Shaping a minibinder to the helical face of ESAT-6

The target, the type VII secretion system (Wss) protein ESAT-6 from Thermomonosporaceae, offers a long, mostly helical surface where greasy side chains lie among small, polar and charged ones. The chemical problem is to cover the greasy patches without crowding the helices or stranding polar groups away from water.

Target sequence: MAGVLFDNPFYAKLGQAVNGVRKDAIDLERMLNSSFDVAQRAQRDPSFHSSVDNQRRQLRWALLSIVQAAEDALRNTPTKVTAEEAVLGGKGPYGSPSPW

Starting binder, 80 residues in four helices: SKEEVERLVYEEMIKQGYSEEEARAIVAIVRSARDNPNNPEDAFTPLKYLLFRKFKKRYPFFSDEAIDRIVEDAFKKVQQ

Predicted starting complex, target first:
Amino acid sequence: MAGVLFDNPFYAKLGQAVNGVRKDAIDLERMLNSSFDVAQRAQRDPSFHSSVDNQRRQLRWALLSIVQAAEDALRNTPTKVTAEEAVLGGKGPYGSPSPW
Amino acid sequence: SKEEVERLVYEEMIKQGYSEEEARAIVAIVRSARDNPNNPEDAFTPLKYLLFRKFKKRYPFFSDEAIDRIVEDAFKKVQQ
């Protein structure tokens, strides 16, 4: 049966993880903003407020970049694999073996 | 004071229902904003920890080593 391929079981697991990373990044940003709001109310110094505002921006950018990296890994994970690969747990991103 | 800001953040996170470990990591991020305003990378260690905890809780079928690799690889891209 040349050319018969099976669903990559690692792709489904990684896809669930990537969706979780998106949700977790949103939750973390909300948590960070709440904590930064408390900090800025506790210390009204304009220099401190500017430092916190800069950190909000940089951490938001870092969180978005992490989501992008996770999505890139998924995009580079095969959706189909051989029967042997499927039995072994699938195949990882960028040609790496799975699983972990 | 510095200690008062950190205490208020910690108490607010506990009040909102976060664990003591999560609250301590958030305080470390706030501390980094105060102590290292021009180097946001100081906040990456506690941020990685928060991501690891959320990822492990959501996907317990991944080993700790696998989750560490995913998180570290993502942060390597961010730091480049």
């Amino acid at each position: 049966m040349a050319g018969v391929l099976f669903d990559n079981p690692f792709y489904a697991k990684l896809g669930q993880a990537v969706n979780g990373v998106r949700k977790d990044a949103i939750d973390l940003e909300r948590m960070l903003n709440s904590s930064f709001d408390v900090a800025q109310r506790a210390q009204r110094d304009p220099s401190f407020h500017s430092s916190v505002d800069n950190q909000r921006r940089q951490l938001r950018w870092a969180l978005l970049s992490i989501v992008q990296a996770a999505e890139d890994a998924l995009r580079n994970t095969p959706t189909k694999v051989t029967a042997e690969e499927a039995v072994l747990g699938g195949k990882g991103p960028y040609g790496s073996p799975s699983p972990w | 004071s510095k200690e008062e800001v950190e205490r208020l953040v910690y108490e607010e996170m506990i009040k909102q229902g976060y664990s003591e470990e999560e609250a301590r990591a958030i305080v470390a991020i706030v501390r980094s904003a105060r102590d290292n305003p021009n180097n946001p990378e100081d906040a990456f260690t506690p941020l990685k920890y928060l991501l690891f905890r959320k990822f492990k809780k959501r996907y317990p079928f991944f080993s700790d080593e696998a989750i560490d690799r995913i998180v570290e690889d993502a942060f390597k891209k961010v730091q480049q």

All structures and binding effects here come from computation, not measurement. Each mutant of the binder is built on, and compared with, the current lead, initially the starting design.

Is phenylalanine 62 to alanine harmful or helpful to the complex?

Result: Neither; it is predicted to be roughly neutral and is not kept. In a binder loop, Phe62 rests on the target's Phe10 and Ala17, whereas alanine touches the target's Trp100. Binder Tyr59 also loses its packing on the target's Gly20, and binder Lys77 its salt bridge to the target's Asp72. The large ring appears dispensable.

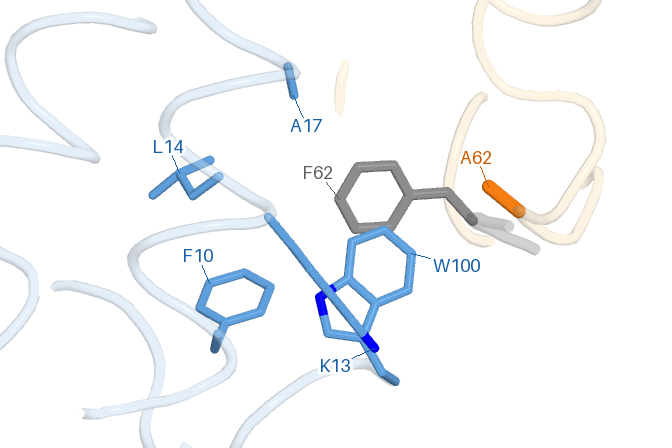
Phenylalanine 62 to alanine, with the old side chain gray, the new one orange, and target Phe10, Lys13, Leu14, Ala17 and Trp100 blue. Throughout, dashed lines are the polar contacts of just the one model drawn; only those that persist from model to model count as bonds in the text.

Would leucine 50 to arginine hurt the binder's grip on the target?

Result: Yes, predicted binding is far weaker. Leu50, on the binder's third helix, lies against the target's Leu28. The mutant cannot be placed reliably, but a charged group would plausibly be a poor partner for that leucine.

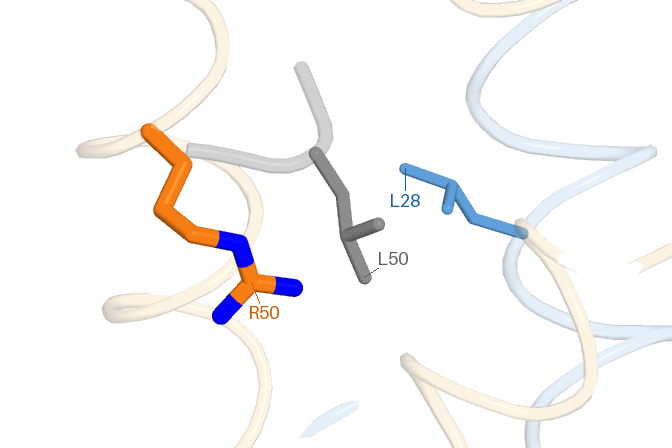
Leucine 50 to arginine, laid onto the earlier design's pose beside target Leu28.

Does alanine 33 to valine compromise recognition of the target?

Result: No, predicted recognition is essentially unaffected, and the lead stands. Ala33, on the binder's second helix, touches the target's Val52 and Gln55, and valine also reaches the target's Phe48 and Ser51. There seems to be room for the branch but little reward.

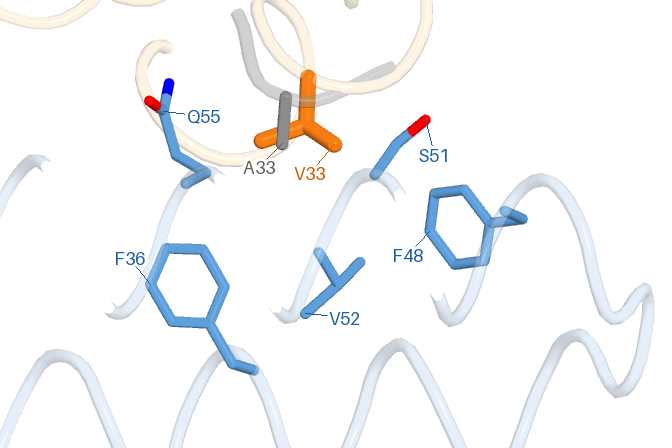
Alanine 33 to valine among target Phe36, Phe48, Ser51, Val52 and Gln55.

Does the valine 9 to alanine mutant retain, exceed or fall short of the current lead's binding?

Result: It is predicted to fall short. Val9, on the binder's first helix, nestles against the target's Ser35, Val38 and Ala39. No dependable pose emerges for the mutant; losing two methyl groups probably leaves this spot underfilled.

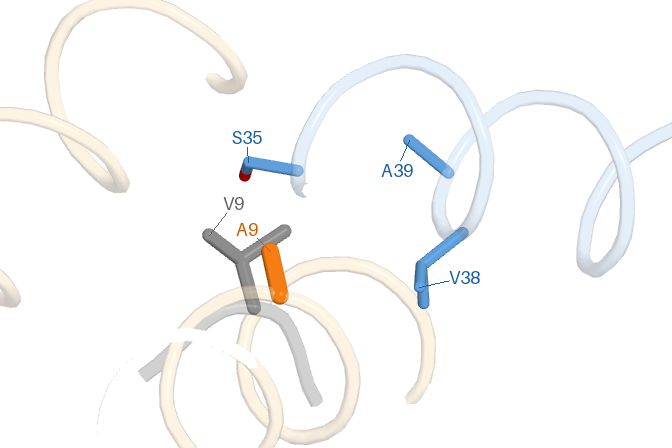
Valine 9 to alanine beside target Ser35, Val38 and Ala39.

Are methionine 13 to histidine, serine 32 to leucine and lysine 54 to isoleucine together harmful or helpful?

Result: Very harmful, by prediction. In the lead, binder Met13 covers the target's Ser34 and Ser35, Ser32 grazes its Gln55, and Lys54 lies along its Asp24 and Leu28. The mutant's position on the target is uncertain. Losing a flexible nonpolar chain, enlarging a small polar one or removing a positive charge near aspartate could each contribute.

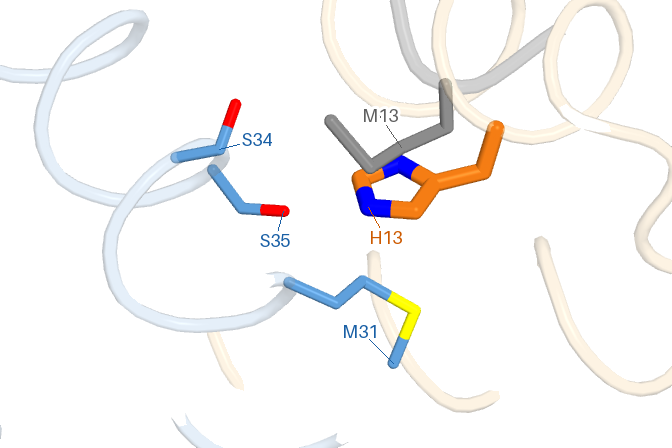
Methionine 13 to histidine near target Met31, Ser34 and Ser35.

Would valine 9 to asparagine hurt the binder's grip?

Result: Yes, the computed grip is much weaker, and no clear binding arrangement is found. Asparagine is near valine in size but brings an amide to the target's Ser35, Val38 and Ala39. It may give up water there without finding enough hydrogen bonds in return.

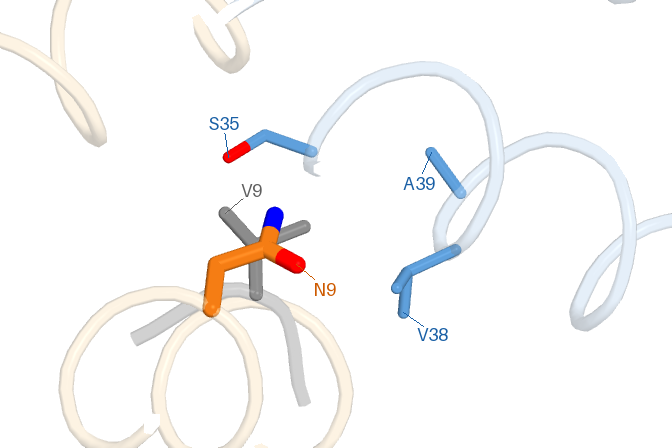
Valine 9 to asparagine next to target Ser35, Val38 and Ala39.

Do isoleucine 29 to arginine, phenylalanine 55 to lysine and tyrosine 59 to lysine compromise recognition?

Result: Yes, predicted recognition is severely compromised. Binder Ile29 normally meets the target's Leu32 and Phe36, and Phe55 its Val21. Binder Tyr59 lies over the target's Gln16, Ala17 and Gly20 and hydrogen-bonds to their backbone. The mutant has no trustworthy pose. Three positive charges on largely nonpolar contacts are a likely cause, though their shares cannot be separated.

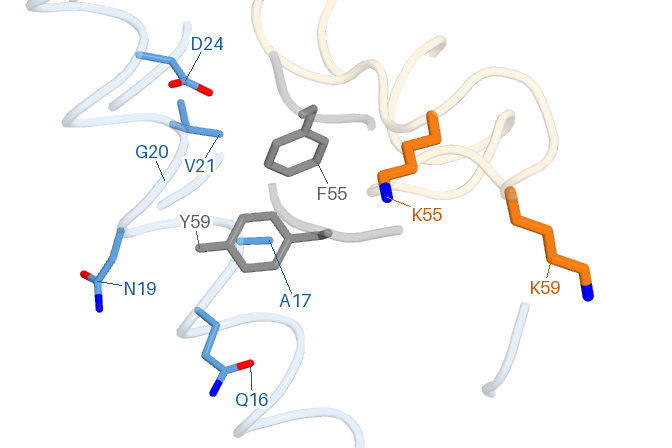
Tyrosine 59 to lysine and phenylalanine 55 to lysine, laid onto the earlier design's pose near target Gln16, Ala17, Gly20, Val21 and Asp24.

With methionine 13 to tyrosine, phenylalanine 44 to methionine and leucine 51 to tyrosine, does the binder retain, exceed or fall short of the current lead's binding?

Result: It falls short in the prediction. Besides Met13's contact with the target's serines, the changes affect two residues on the binder's third helix: Phe44, against the target's Leu59, and Leu51, against its Leu28 and Ile66. The new contacts are unresolved. The tyrosines may be too bulky or polar, or the phenylalanine ring may be missed.

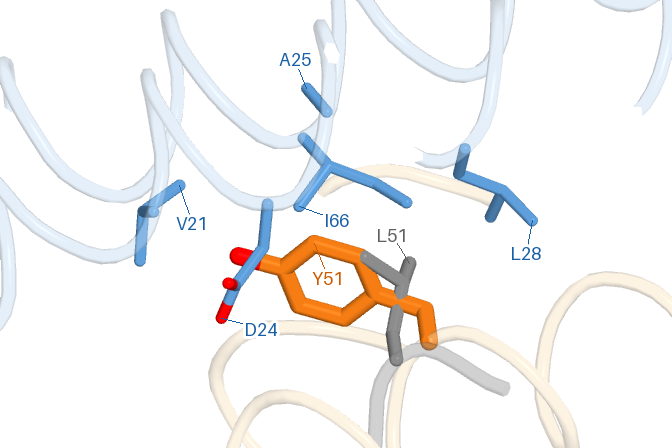
Leucine 51 to tyrosine among target Val21, Asp24, Ala25, Leu28 and Ile66.

Is valine 9 to glutamate harmful or helpful to the complex?

Result: Harmful, as modelled, with the docking left in doubt. The target's Ser35, Val38 and Ala39 offer no positive charge to balance a carboxylate. Like alanine and asparagine, glutamate presumably cannot reproduce valine's compact nonpolar fit.

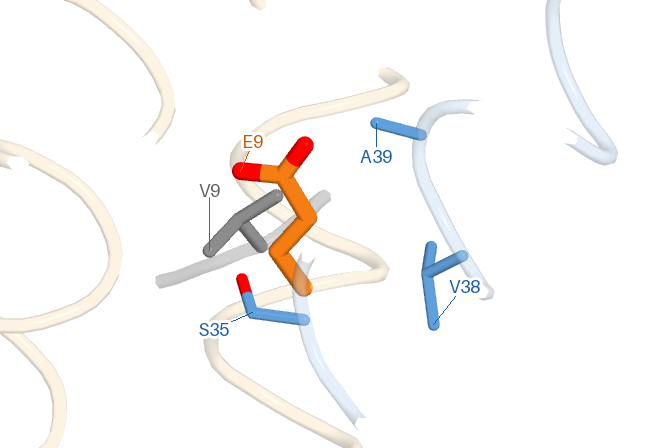
Valine 9 to glutamate facing target Ser35, Val38 and Ala39.

Would valine 71 to isoleucine hurt the binder's grip?

Result: No, it is predicted to improve it, and this mutant becomes the current lead. Val71, on the binder's fourth helix, makes no consistent contact with the target. Isoleucine, one carbon longer, reaches the target's Ile66, probably extending the hydrophobic interface while keeping a similar branched shape.

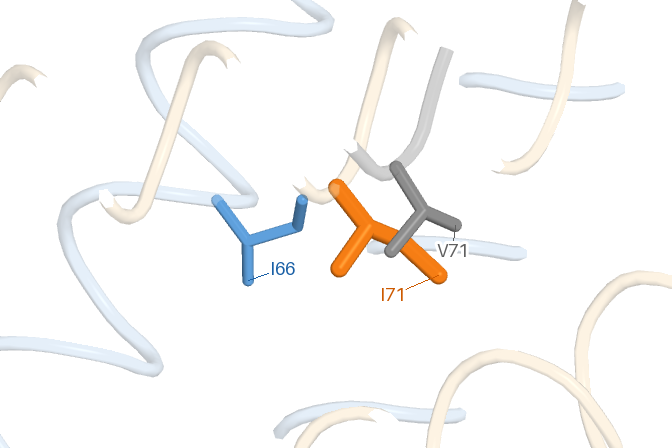
Valine 71 to isoleucine beside target Ile66.

Do valine 5 to alanine, tyrosine 59 to phenylalanine and phenylalanine 62 to leucine compromise recognition?

Result: No, predicted recognition improves greatly, and all three join Ile71 in the current lead. Binder Val5 contacted the target's Ala39 and Ala42, while alanine only brushes that area. Binder Tyr59 lay on the target's Ala17 and Gly20, hydrogen-bonding to the glycine backbone; phenylalanine gives up that bond and settles among the target's Leu14, Ala17, Val18 and Val21. Binder residue 62 moves from the target's Phe10, Leu14 and Ala17 to its Phe10 and Trp100.

Elsewhere, binder Arg58 gains a hydrogen bond to the target's Gly20 backbone, Phe61 reaches its Phe10, and Val9 picks up its Ser35. Shedding the hydroxyl may let the ring at 59 enter a greasier site, but no mutation is tested alone, so the credit belongs to the set.

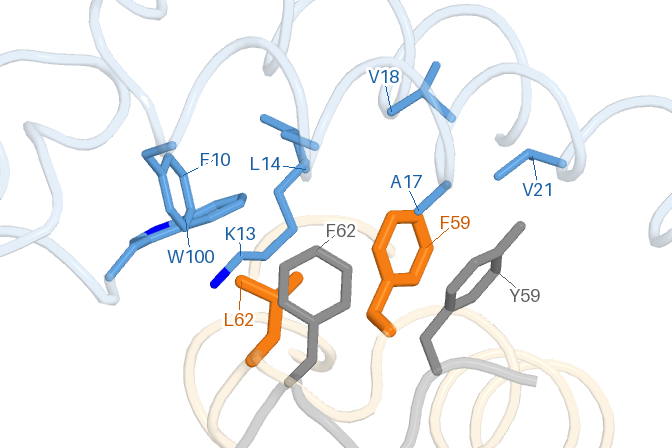
Tyrosine 59 to phenylalanine and phenylalanine 62 to leucine among target Phe10, Leu14, Ala17, Val18, Val21 and Trp100.

Does a mutant with tyrosine 18 to phenylalanine, isoleucine 29 to leucine and arginine 58 to proline retain, exceed or fall short of the current lead's binding?

Result: It is predicted to fall far short. Binder Tyr18 touches the target's Met31, and Ile29 its Leu32 and Phe36. Binder Arg58 lies on the target's Ala17 and Gly20, bonds to the Gly20 backbone and forms a salt bridge with its Asp24. No credible pose is obtained. Proline can make neither polar interaction and may distort the third helix, making it the likeliest suspect, though an unproven one.

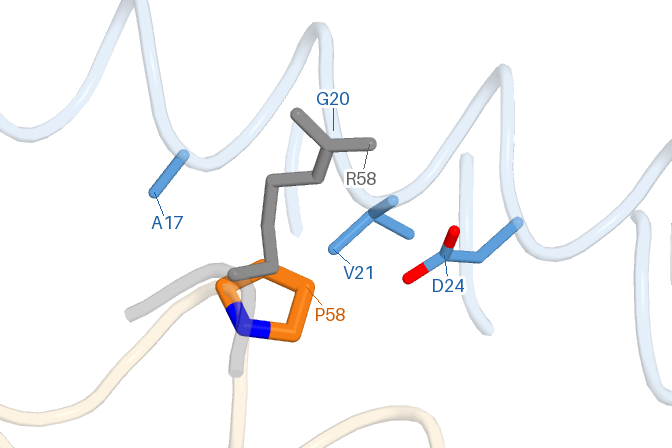
Arginine 58 to proline near target Ala17, Gly20, Val21 and Asp24.

Are isoleucine 26 to leucine, leucine 50 to phenylalanine and phenylalanine 75 to leucine together harmful or helpful?

Result: Harmful, according to the prediction. Binder residue 26 keeps the target's Met31 and adds its Leu32, residue 50 keeps its Leu28 and adds Met31, and residue 75 stays on its Ala62. Binder Met13 and Phe44 gain contacts too, but Arg58 loses its hydrogen bond to the target's Gly20. That loss may matter, although the contacts do not clearly explain the decline.

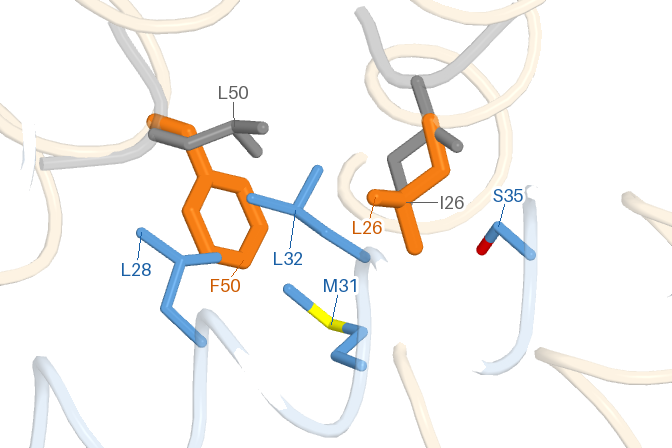
Isoleucine 26 to leucine and leucine 50 to phenylalanine near target Leu28, Met31, Leu32 and Ser35.

Would valine 9 to leucine hurt the binder's grip?

Result: Yes, modelled binding weakens sharply. Leucine keeps the target's Ser35 but loses its Val38 and Ala39. Binder Glu12 also leaves the target's Val38, and Arg58 loses its bond to the target's Gly20. Since smaller, polar and charged replacements also fare badly, this position seems to need valine's shape as well as its nonpolar character.

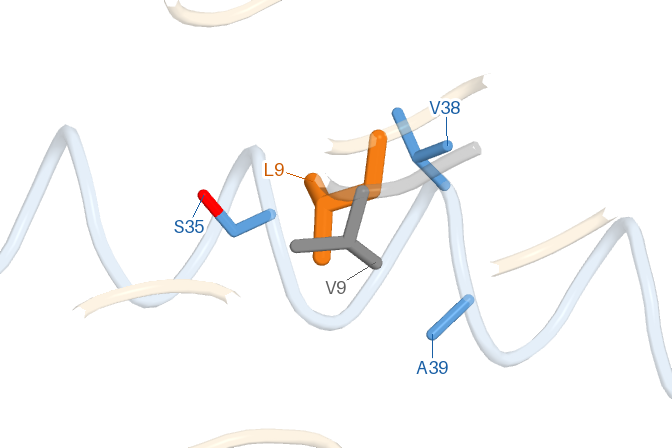
Valine 9 to leucine against target Ser35, Val38 and Ala39.

Does proline 40 to asparagine compromise recognition?

Result: Yes, predicted recognition is compromised. Both residues, on the binder's third helix, touch the target's Gln58, so the contacts offer no explanation. Asparagine may simply supply a less suitable, more polar surface.

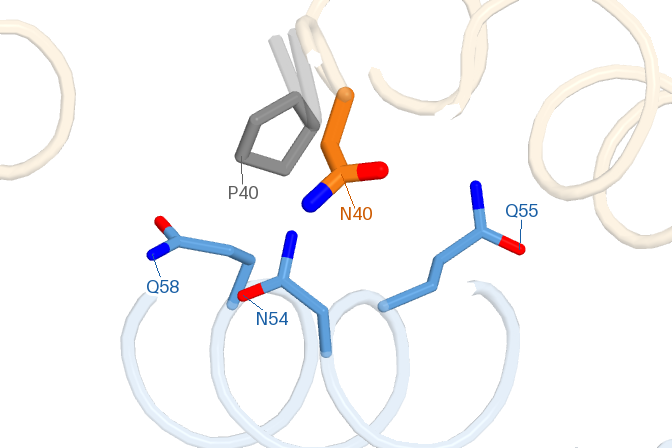
Proline 40 to asparagine near target Asn54, Gln55 and Gln58.

Does the alanine 74 to valine mutant retain, exceed or fall short of the current lead's binding?

Result: It is predicted to exceed it and becomes the current lead. On the binder's fourth helix, both residues meet the target's Ser65 and Ile66, but valine probably fills the space more fully. Nearby packing shifts: binder Leu51 gains the target's Leu63, while Leu47 leaves its Leu28 and Ile71 leaves its Ile66.

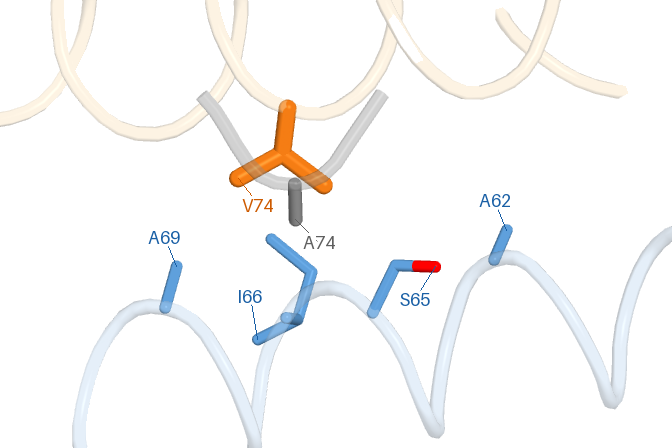
Alanine 74 to valine among target Ala62, Ser65, Ile66 and Ala69.

Is lysine 2 to arginine harmful or helpful to the complex?

Result: Neither; the predicted effect is roughly neutral, and lysine stays. At the start of the binder's first helix, either side chain only skims the target's Gln43. Exchanging positive groups at the rim would be expected to matter little.

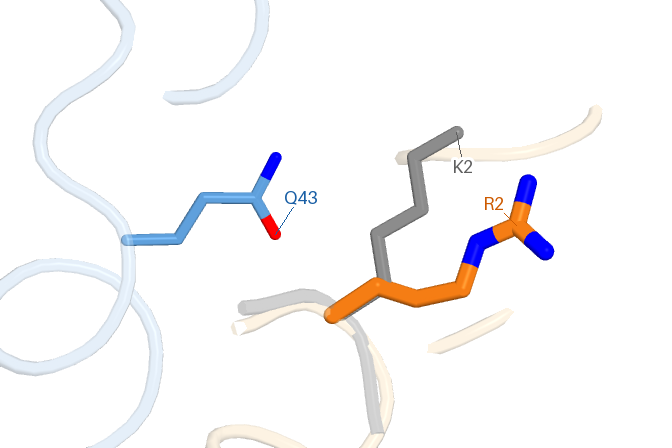
Lysine 2 to arginine near target Gln43.

Would proline 40 to leucine hurt the binder's grip?

Result: No, predicted binding holds about steady, and proline stays. Leucine keeps the contact with the target's Gln58, although binder Ala33 loses a backbone hydrogen bond to the target's Ser51. Set beside the asparagine mutant, this suggests that a nonpolar side chain matters more here than proline's rigidity.

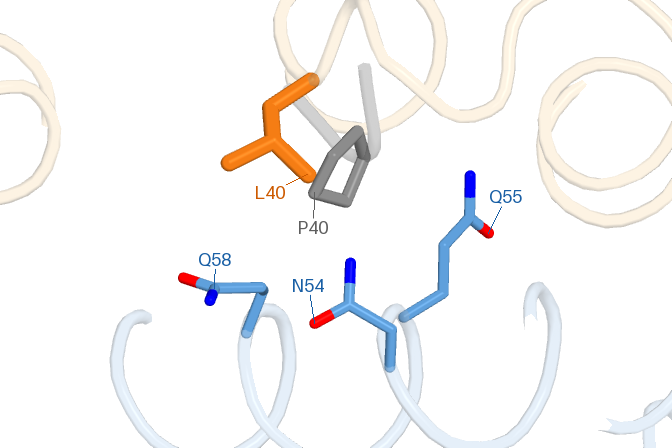
Proline 40 to leucine near target Asn54, Gln55 and Gln58.

The best design overall combines valine 5 to alanine, tyrosine 59 to phenylalanine, phenylalanine 62 to leucine, valine 71 to isoleucine and alanine 74 to valine. It is predicted to bind far better than the start, with a confidently modelled interface.

Final binder: SKEEAERLVYEEMIKQGYSEEEARAIVAIVRSARDNPNNPEDAFTPLKYLLFRKFKKRFPFLSDEAIDRIIEDVFKKVQQ

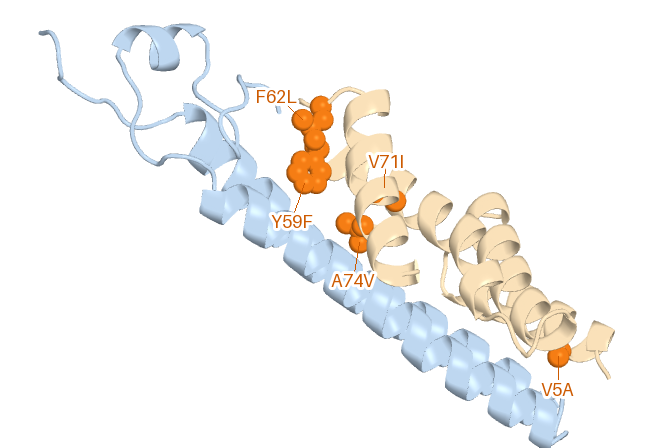
The whole final complex, with the target pale blue, the binder pale orange and side chains that differ from the start as orange spheres.

What does this target want from a binder?

The predictions favor a long hydrophobic face with closely fitted side chains. Binder position 9 does best as valine against the target's Ser35, Val38 and Ala39. Binder Ile29, Phe44, Leu50, Leu51 and Phe55 cover the central greasy stretch, including the target's Val21, Leu28, Leu32, Phe36 and Leu59, though most were changed only in groups. Modest branched enlargements, Ile71 and Val74, are favored near the target's Ile66. In the binder's loop, Phe59 and Leu62, introduced with Ala5, suit the nonpolar patch around the target's Leu14, Val21 and Trp100.

Polar partners line this face in the model: binder Arg58 pairs with the target's Asp24 and Gly20 backbone, and binder Gln16 with the target's Ser34. Binder positions 2, 33 and 40 allow some latitude, with 40 preferring a nonpolar residue. The predictions argue against putting charges on the greasy contacts, replacing Val9, or adding bulk merely because it touches more of the target.